Heavy-chain mutations in an antibody Fv against a DUF1508 protein

The target is a DUF1508 domain-containing protein from Gammaproteobacteria, and the sequence here may be just one domain of it. The site is mostly helical, bordered by a strand and some loop residues.

Target sequence: MVMFWPVQQELNCINGDGSILGKIQFDAKHNTYVFSADNEQVVLSASEDASIKQKLAKLVSGHEIIPMQDDD

Starting Fv: VH: QITLKESGPTLVKPTQTLTLTCSFSGFSLLTTTYDVGWIRQPPGKALEWLALIDVLDRPSHTTSLKTRLTISKDTSKNQVVLTMTNMDPVDTATYYCARLDISIVTKSLRDMIWGQGTTVTVSS VL: ELVLTQPPSVSAAPGQKVTISCSGSSSKMRSLAISWYQQLPGTAPKLLIYDNNKRRSGIPDRFSGSKSGTSATLGITGLQTGDEADYYCGTYDSSVSGMVFGGGTELTVL

Predicted structure:
Amino acid sequence: MVMFWPVQQELNCINGDGSILGKIQFDAKHNTYVFSADNEQVVLSASEDASIKQKLAKLVSGHEIIPMQDDD
Amino acid sequence: QITLKESGPTLVKPTQTLTLTCSFSGFSLLTTTYDVGWIRQPPGKALEWLALIDVLDRPSHTTSLKTRLTISKDTSKNQVVLTMTNMDPVDTATYYCARLDISIVTKSLRDMIWGQGTTVTVSS
Amino acid sequence: ELVLTQPPSVSAAPGQKVTISCSGSSSKMRSLAISWYQQLPGTAPKLLIYDNNKRRSGIPDRFSGSKSGTSATLGITGLQTGDEADYYCGTYDSSVSGMVFGGGTELTVL
């Protein structure tokens, strides 16, 4: 029997205009979540920066999870 | 207005453990998006970074002192606590806590607010 | 690892301009943003400049910062006797999750 585990969990971080700011991914090497900007030109507002940090804190503490689609 | 205030003993004997507390008013550690750090300054000498606890509650410590330092948050008291073991006269300094705003994109400092400092003398 | 080196002291007359240098020991400084701090006698440091050249809110424009390669500079024009202080450069290094400070520069206004 072979079991397959997802090695990548991610959320797109999208602002109110629908622009992609970046993504949050699980980093299996360090067993934590990381934010990566969509490109080097991305500039976050103070509220966007704070919101992403809060989301990371909830994911790292386990208060939230990245949902995964069930097979069936 | 945001303020930070260090508290703890002003005199410590060699080998004792120092416990310092940084108390915050004007913002909450429970919902904070800021990092908190500790810095010391021996009399007449330069600033020395000690430790940080980040928004994800991950601690870090300066390499030379990492076996002696512990940093933690107590969100119920709105405090950050630094513990330093095996104190020595060379550890005599003014100890500061500070709040750091670090950009999640550039990983650079955008703001830093310092406490007033507390002077700790280590003497027999 | 990174060491920030500053001159131990600088001096100039009231109304003049002074610069304070901050040199990095490693090419790592090229990718790091430099901040500057003023420590008036008997007080805690306060942030003057962040991101190499941006003034903190409330800091007069006679304070300026720049960075080129592994060297950064704090400039102060229109020197006042109240500017007598120790000045530190510093940087946040995310690879170690901590600050690095320079050795400080004592400014005397003659």
């Amino acid at each position: 029997m072979v079991m397959f585990w997802p090695v990548q969990q991610e959320l797109n971080c999208i602002n109110g205009d629908g622009s992609i700011l970046g993504k949050i991914q699980f980093d299996a090497k360090h067993n934590t979540y990381v934010f990566s900007a969509d490109n080097e030109q991305v500039v976050l507002s103070a509220s966007e920066d704070a919101s992403i940090k809060q989301k990371l804190a909830k994911l790292v503490s386990g208060h939230e999870i990245i949902p995964m689609q069930d097979d069936d | 207005q945001i303020t930070l205030k260090e508290s703890g003993p002003t005199l410590v004997k060699p080998t004792q453990t120092l416990t310092l507390t940084c108390s915050f008013s004007g913002f909450s550690l429970l919902t904070t998006t800021y990092d908190v750090g500790w810095i010391r300054q021996p009399p007449g000498k330069a600033l020395e970074w000690l430790a940080l606890i980040d928004v994800l509650d991950r601690p870090s410590h300066t390499t030379s002192l990492k076996t002696r330092l512990t940093i933690s948050k107590d969100t119920s008291k709105n405090q950050v606590v630094l513990t330093m073991t095996n104190m020595d006269p060379v550890d005599t300094a003014t100890y500061y806590c500070a709040r750091l705003d670090i950009s999640i994109v550039t990983k650079s400092l955008r703001d830093m607010i310092w406490g007033q400092g507390t002077t700790v003398t280590v003497s027999s | 690892e990174l060491v920030l080196t500053q001159p131990p002291s600088v001096s100039a007359a009231p109304g003049q301009k002074v610069t304070i240098s901050c040199s990095g020991s490693s090419s790592k400084m090229r990718s790091l943003a430099i901040s500057w701090y003023q420590q008036l006698p008997g007080t805690a440091p306060k942030l003057l400049i962040y991101d190499n050249n941006k003034r903190r809110s409330g800091i007069p424009d006679r304070f300026s910062g720049s960075k080129s390669g592994t060297s950064a500079t704090l400039g102060i024009t229109g020197l006042q006797t109240g500017d007598e202080a120790d000045y530190y450069c510093g940087t946040y290094d995310s690879s170690v999750s901590g600050m690095v400070f320079g050795g400080g520069t004592e400014l005397t206004v003659l």

HC and LC denote the binder's heavy and light chains, and numbering is sequential along each chain. All structures and binding effects here are computed, however believable they look, and none is measured.

The helical part of the site includes target D49, A50, K53, Q54, L56, A57, K58 and V60, with target F35 on the strand and L44 and H63 in loops. Each variant is built on and compared with the reference, meaning the best design so far, initially the starting Fv.

1. I to R at HC position 104 is predicted to be damaging. In CDR-H3, the isoleucine rests against target F35, D49 and K53, with a backbone hydrogen bond to D49. The arginine variant cannot be placed reliably, so its contacts are unknown. A long, charged side chain may be a poor fit between an aromatic ring and a lysine.

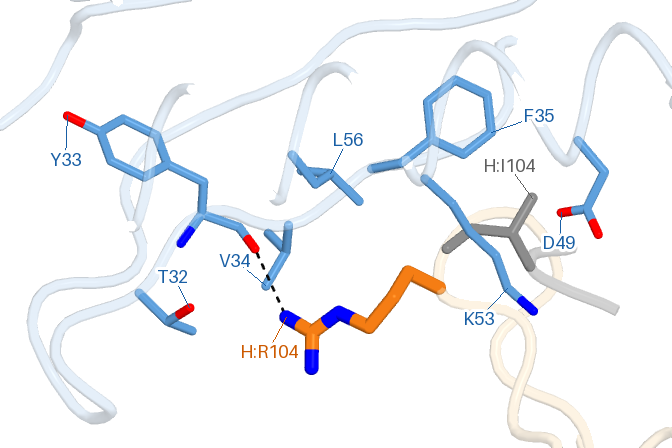
I to R at HC position 104, with the old side chain gray, the new one orange and target residues, including F35, D49 and K53, blue. These views use one predicted model apiece and draw its polar contacts as dashes; the description keeps to bonds found in a majority of the models.

2. T to I at HC position 33 with R to Y at HC position 58 leaves computed binding about level. In CDR-H1, isoleucine meets target A50, K53 and Q54 just as threonine does, suggesting that the hydroxyl is dispensable. In CDR-H2, tyrosine reaches target T32 and V60 and hydrogen bonds to T32, whereas arginine has no lasting contact. The added contacts bring no evident net benefit, and neither mutation is kept.

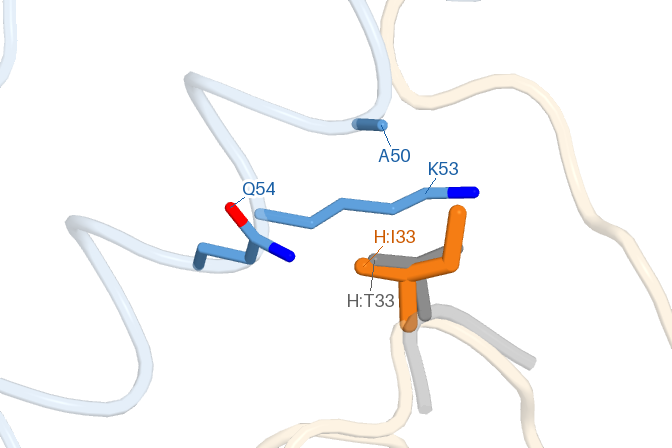
T to I at HC position 33, beside target A50, K53 and Q54.

3. D to G at HC position 57 is predicted to be tolerated. This CDR-H2 position has no stable contact with the target in either form, which may be why removing a charge and freeing the backbone matter little. The reference stands.

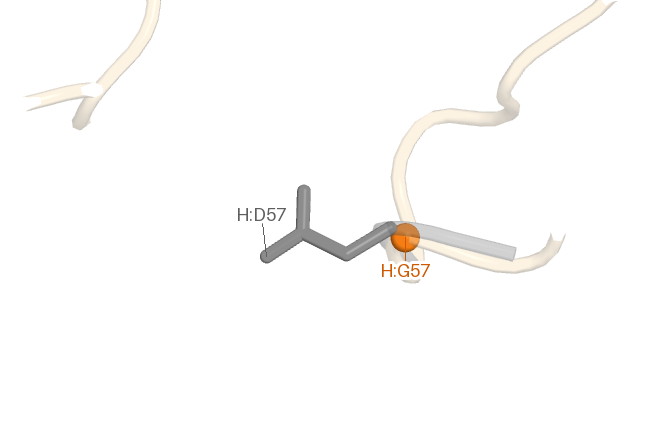
D to G at HC position 57, with no target residue near enough to show.

4. With T to S at HC position 33 and I to V at HC position 102, expected affinity hardly changes. Serine keeps target A50 and K53 and adds a backbone hydrogen bond to K53. It lets go of target Q54, which gains a backbone hydrogen bond with HC T31. HC V102 retains the backbone bond to target K53, an interaction that need not depend on side-chain length. Neither mutation is carried forward.

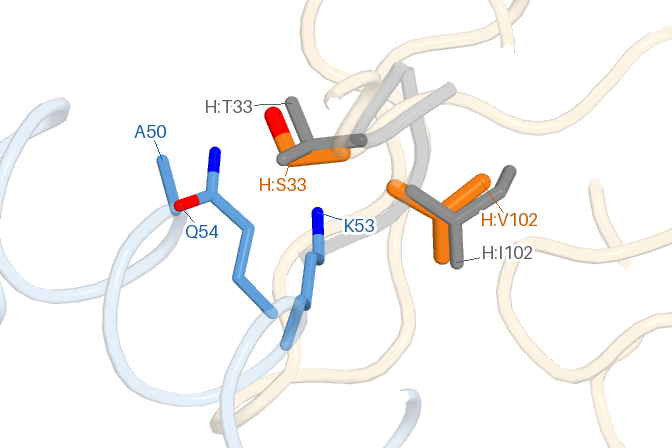
T to S at HC position 33 and I to V at HC position 102, with target A50, K53 and Q54.

5. T to F at HC position 31 is expected to enhance affinity. Threonine only grazes target Q54, whereas phenylalanine lies across target Q54, A57, K58 and H63 and makes a backbone hydrogen bond to Q54. The broad ring probably helps by covering surface that threonine cannot reach, since even polar residues like lysine offer nonpolar carbon for packing. This variant becomes the reference.

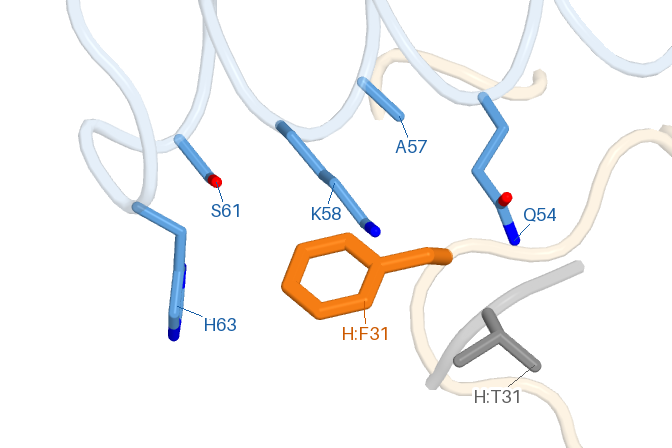
T to F at HC position 31, with the old binder overlaid on the new pose near target Q54, A57, K58 and H63.

6. After S to P at HC position 103, computed binding goes up. Both residues merely brush target D49 and K53. Meanwhile HC F31 loses its hydrogen bond to target Q54, HC T33 its packing against Q54, and HC I104 its packing against target D49, so the contacts do not explain the gain. Proline restricts the backbone and might hold CDR-H3 in a useful shape. It joins HC F31 in the reference.

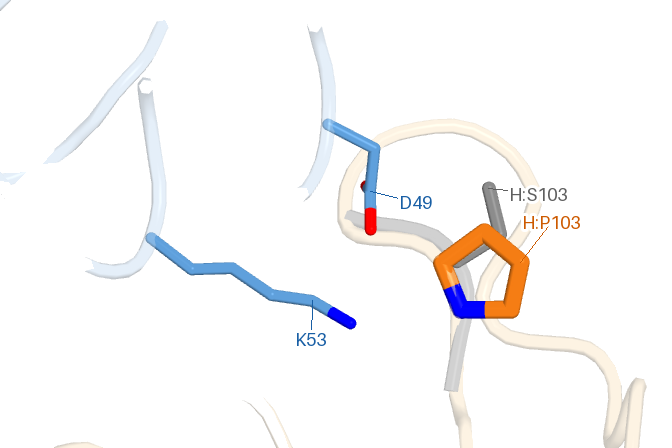
S to P at HC position 103, near target D49 and K53.

7. V to F at HC position 55 plus L to V at HC position 56 is predicted to be advantageous. HC V55 scarcely reaches target A57, but phenylalanine settles against target K53 and L56. The shorter HC V56 holds target L56 and V60 while giving up A57, and packing against target Q54 passes from HC F31 to HC T33. The ring's new hydrophobic contact plausibly outweighs the trimming next door, though the two effects are not separated. Both mutations enter the reference.

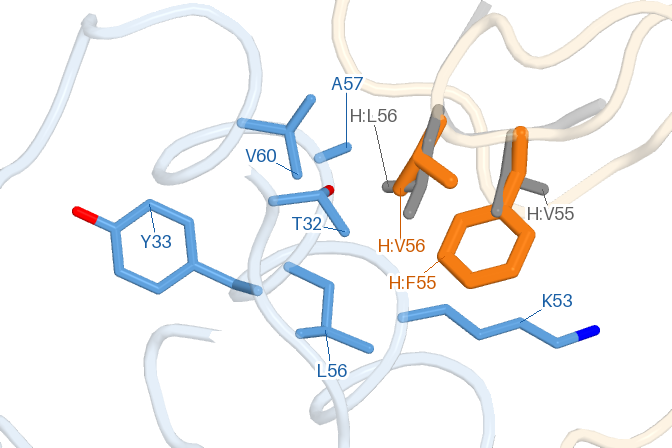
V to F at HC position 55 and L to V at HC position 56, with target K53, L56, A57 and V60.

8. Combining Y to F at HC position 34, V to L at HC position 56 and P to S at HC position 103 gives much the same computed binding. HC residue 34 forms no steady contact either way, leucine regains target A57, and serine stays on the fringe like proline. HC I104 and R110 also gain packing against target D49. A benefit from leucine could be offsetting the loss of proline, but that is only an inference. The reference is unchanged.

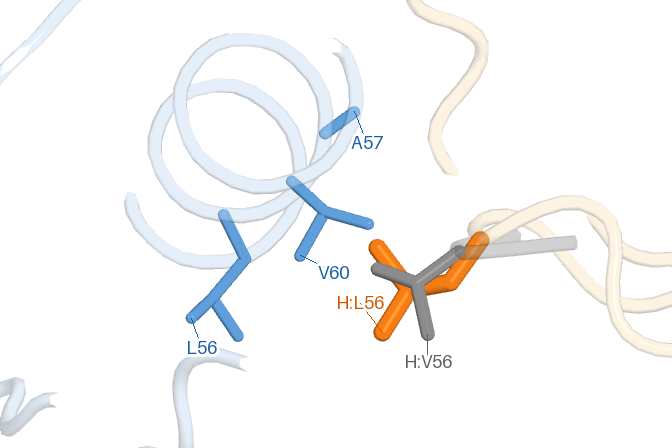
V to L at HC position 56, facing target L56, A57 and V60.

9. T to N at HC position 32, T to D at HC position 33 and D to N at HC position 101 are together expected to reduce affinity. HC residue 32 remains peripheral, while HC D33 keeps threonine's contacts and adds a hydrogen bond to target Q54. The salt bridges from HC D101 to target K53 and from HC R110 to target D49 disappear. Partly burying a carboxylate at HC position 33 may cost more than a hydrogen bond repays, although no single change can be blamed. All are dropped.

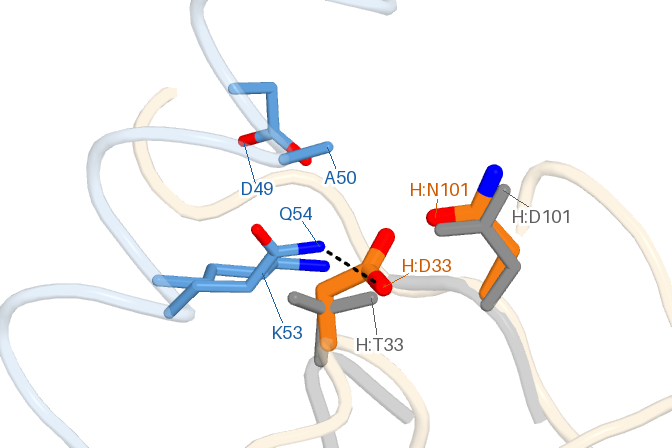
T to D at HC position 33 and D to N at HC position 101, with target D49, A50, K53 and Q54.

10. With L to D at HC position 29, D to E at HC position 57 and P to D at HC position 103, computed binding goes down. The first two positions stay off the interface, but HC D103 puts a negative charge near target D49. HC F31 also loses target K58 and H63, although HC V56, I104 and V105 gain contacts. Charge repulsion, removal of the proline and a less well seated ring could all contribute. The reference holds.

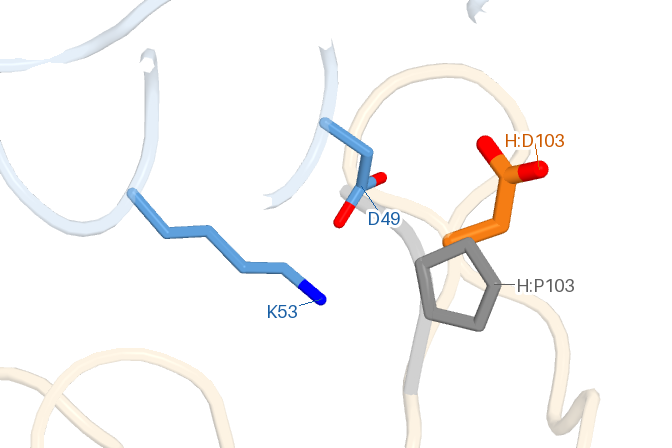
P to D at HC position 103, near target D49 and K53.

11. F to S at HC position 31 with F to V at HC position 55 is predicted to be severely damaging. Serine only skims the helix where the first ring covers target A57, K58 and H63. Valine gives up the second ring's hold on target K53 and L56. The size of the drop suggests that these rings jointly supply much of the useful packing, and both stay in the reference.

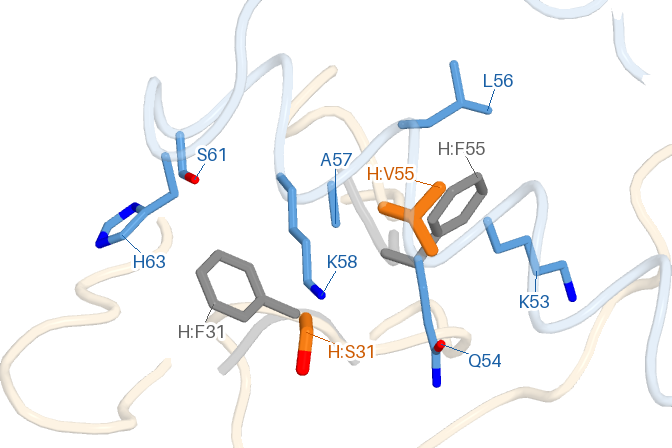
F to S at HC position 31 and F to V at HC position 55, with target K53, L56, A57, K58 and H63.

12. P to K at HC position 103 alongside V to M at HC position 105 is predicted to be tolerated. Lysine makes only glancing contact with target D49 and K53, forming no salt bridge. Valine touches just target L44, while methionine extends to A37 and V42 as well. HC I104 and R110 also pick up packing against target D49 and A46, respectively. The extra packing may compensate for losing proline, but without a net gain neither mutation is kept.

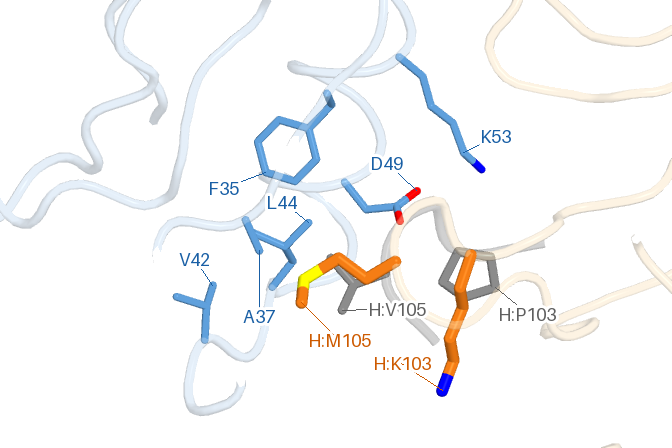
P to K at HC position 103 and V to M at HC position 105, with target A37, V42, L44, D49 and K53.

13. For D to W at HC position 101 with V to I at HC position 105, expected affinity is about the same. Tryptophan trades the salt bridge to target K53 for packing against A46 and a hydrogen bond to D49, and HC R110 loses its own salt bridge. Isoleucine spreads from target L44 onto F35, A37 and V42. The salt bridges thus seem replaceable, perhaps because packing grows and HC D101 no longer repels target D49. The reference stays.

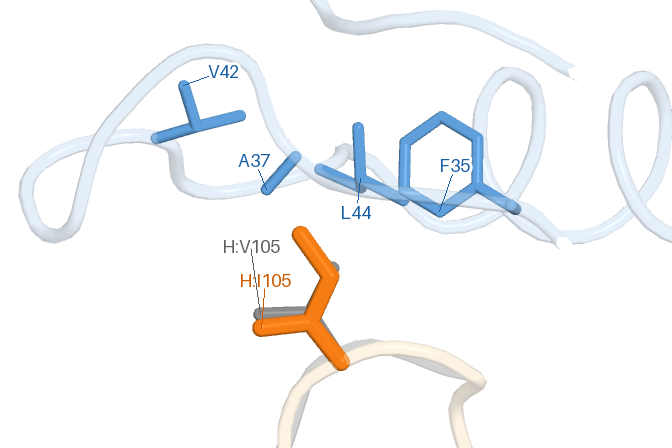
V to I at HC position 105, beside target F35, A37, V42 and L44.

14. F to V at HC position 31 and P to E at HC position 103 are expected to reduce affinity. Valine still meets target A57 and K58 but falls short of H63, and glutamate brings a like charge close to target D49. As in variant 10, an acid at HC position 103 coincides with less coverage from HC position 31, so either could be responsible. Both mutations are discarded.

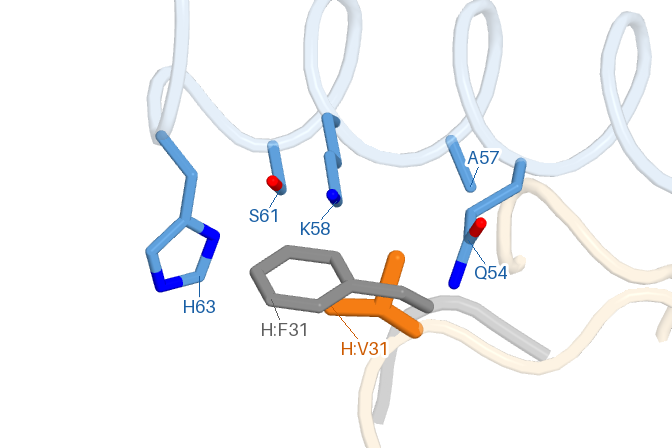
F to V at HC position 31, near target A57, K58 and H63.

15. When T to N at HC position 33, V to W at HC position 56 and I to V at HC position 104 are combined, computed binding goes down sharply. In the reference, HC T33 meets target A50, K53 and Q54, HC V56 meets target L56 and V60, and HC I104 meets target F35 and K53. The variant's modelled placement is too uncertain to read contacts from. Tryptophan might crowd the helix, asparagine might pack poorly, or valine might leave a gap. None is retained.

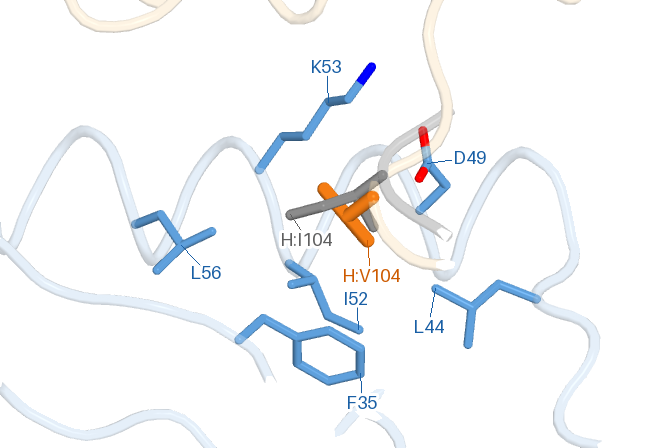
I to V at HC position 104, with target F35, D49, I52 and K53.

16. T to I at HC position 33, V to L at HC position 56 and S to T at HC position 108 are jointly predicted to be advantageous. Isoleucine preserves the packing against target A50, K53 and Q54 and the backbone hydrogen bond to K53. Leucine adds target A57 to L56 and V60, while HC residue 108 has no persistent contact before or after. HC D101 loses its salt bridge to target K53. Fuller hydrophobic packing is a reasonable explanation, but HC I33 and L56 each appeared in a neutral variant, so credit goes to the combination. It becomes the reference.

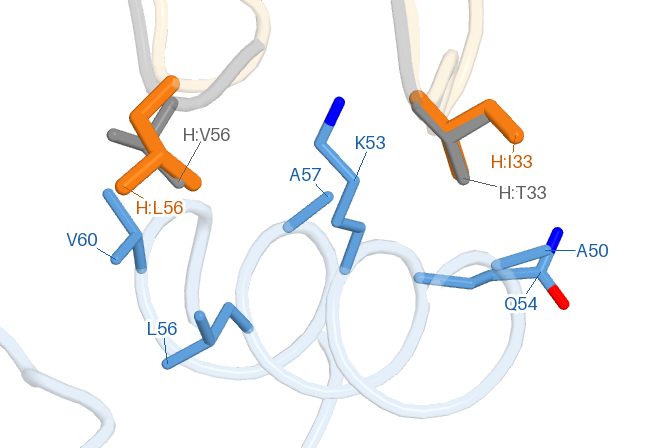
T to I at HC position 33 and V to L at HC position 56, along target A50, K53, Q54, L56, A57 and V60.

Variant 16 is the best overall, with a confidently modelled interface and computed binding far above that of the starting Fv. It differs from the start by HC F31, I33, F55, P103 and T108. HC position 56 is leucine again, and the LC is unchanged.

Final Fv: VH: QITLKESGPTLVKPTQTLTLTCSFSGFSLLFTIYDVGWIRQPPGKALEWLALIDFLDRPSHTTSLKTRLTISKDTSKNQVVLTMTNMDPVDTATYYCARLDIPIVTKTLRDMIWGQGTTVTVSS VL: ELVLTQPPSVSAAPGQKVTISCSGSSSKMRSLAISWYQQLPGTAPKLLIYDNNKRRSGIPDRFSGSKSGTSATLGITGLQTGDEADYYCGTYDSSVSGMVFGGGTELTVL

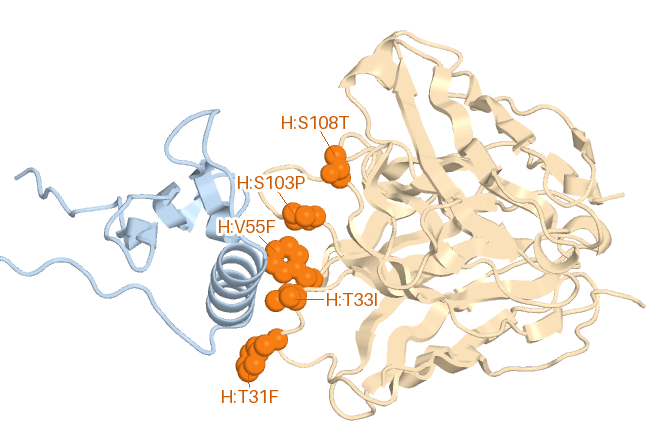
The final complex, with the target pale blue, the binder pale orange and side chains that differ from the start as orange spheres.

For this target, the predictions favor hydrophobic HC side chains laid along the helix. That means phenylalanine at HC position 31 against target K58 and H63, and another at HC position 55 against target K53 and L56. Isoleucine at HC position 33 and leucine at HC position 56 complete the surface, though somewhat smaller residues also fit. In CDR-H3, the predictions favor isoleucine at HC position 104 against target F35, proline at HC position 103, and a nonpolar residue at HC position 105 over target L44. Backbone hydrogen bonds from HC I102 and I104 hold target K53 and D49, while the salt bridges appear more negotiable.

The predictions argue against shrinking the two rings or putting arginine at HC position 104. Less certainly, since these were only tried in combinations, they also disfavor an acid at HC position 103 beside target D49, aspartate or asparagine at HC position 33, tryptophan at HC position 56 and valine at HC position 104.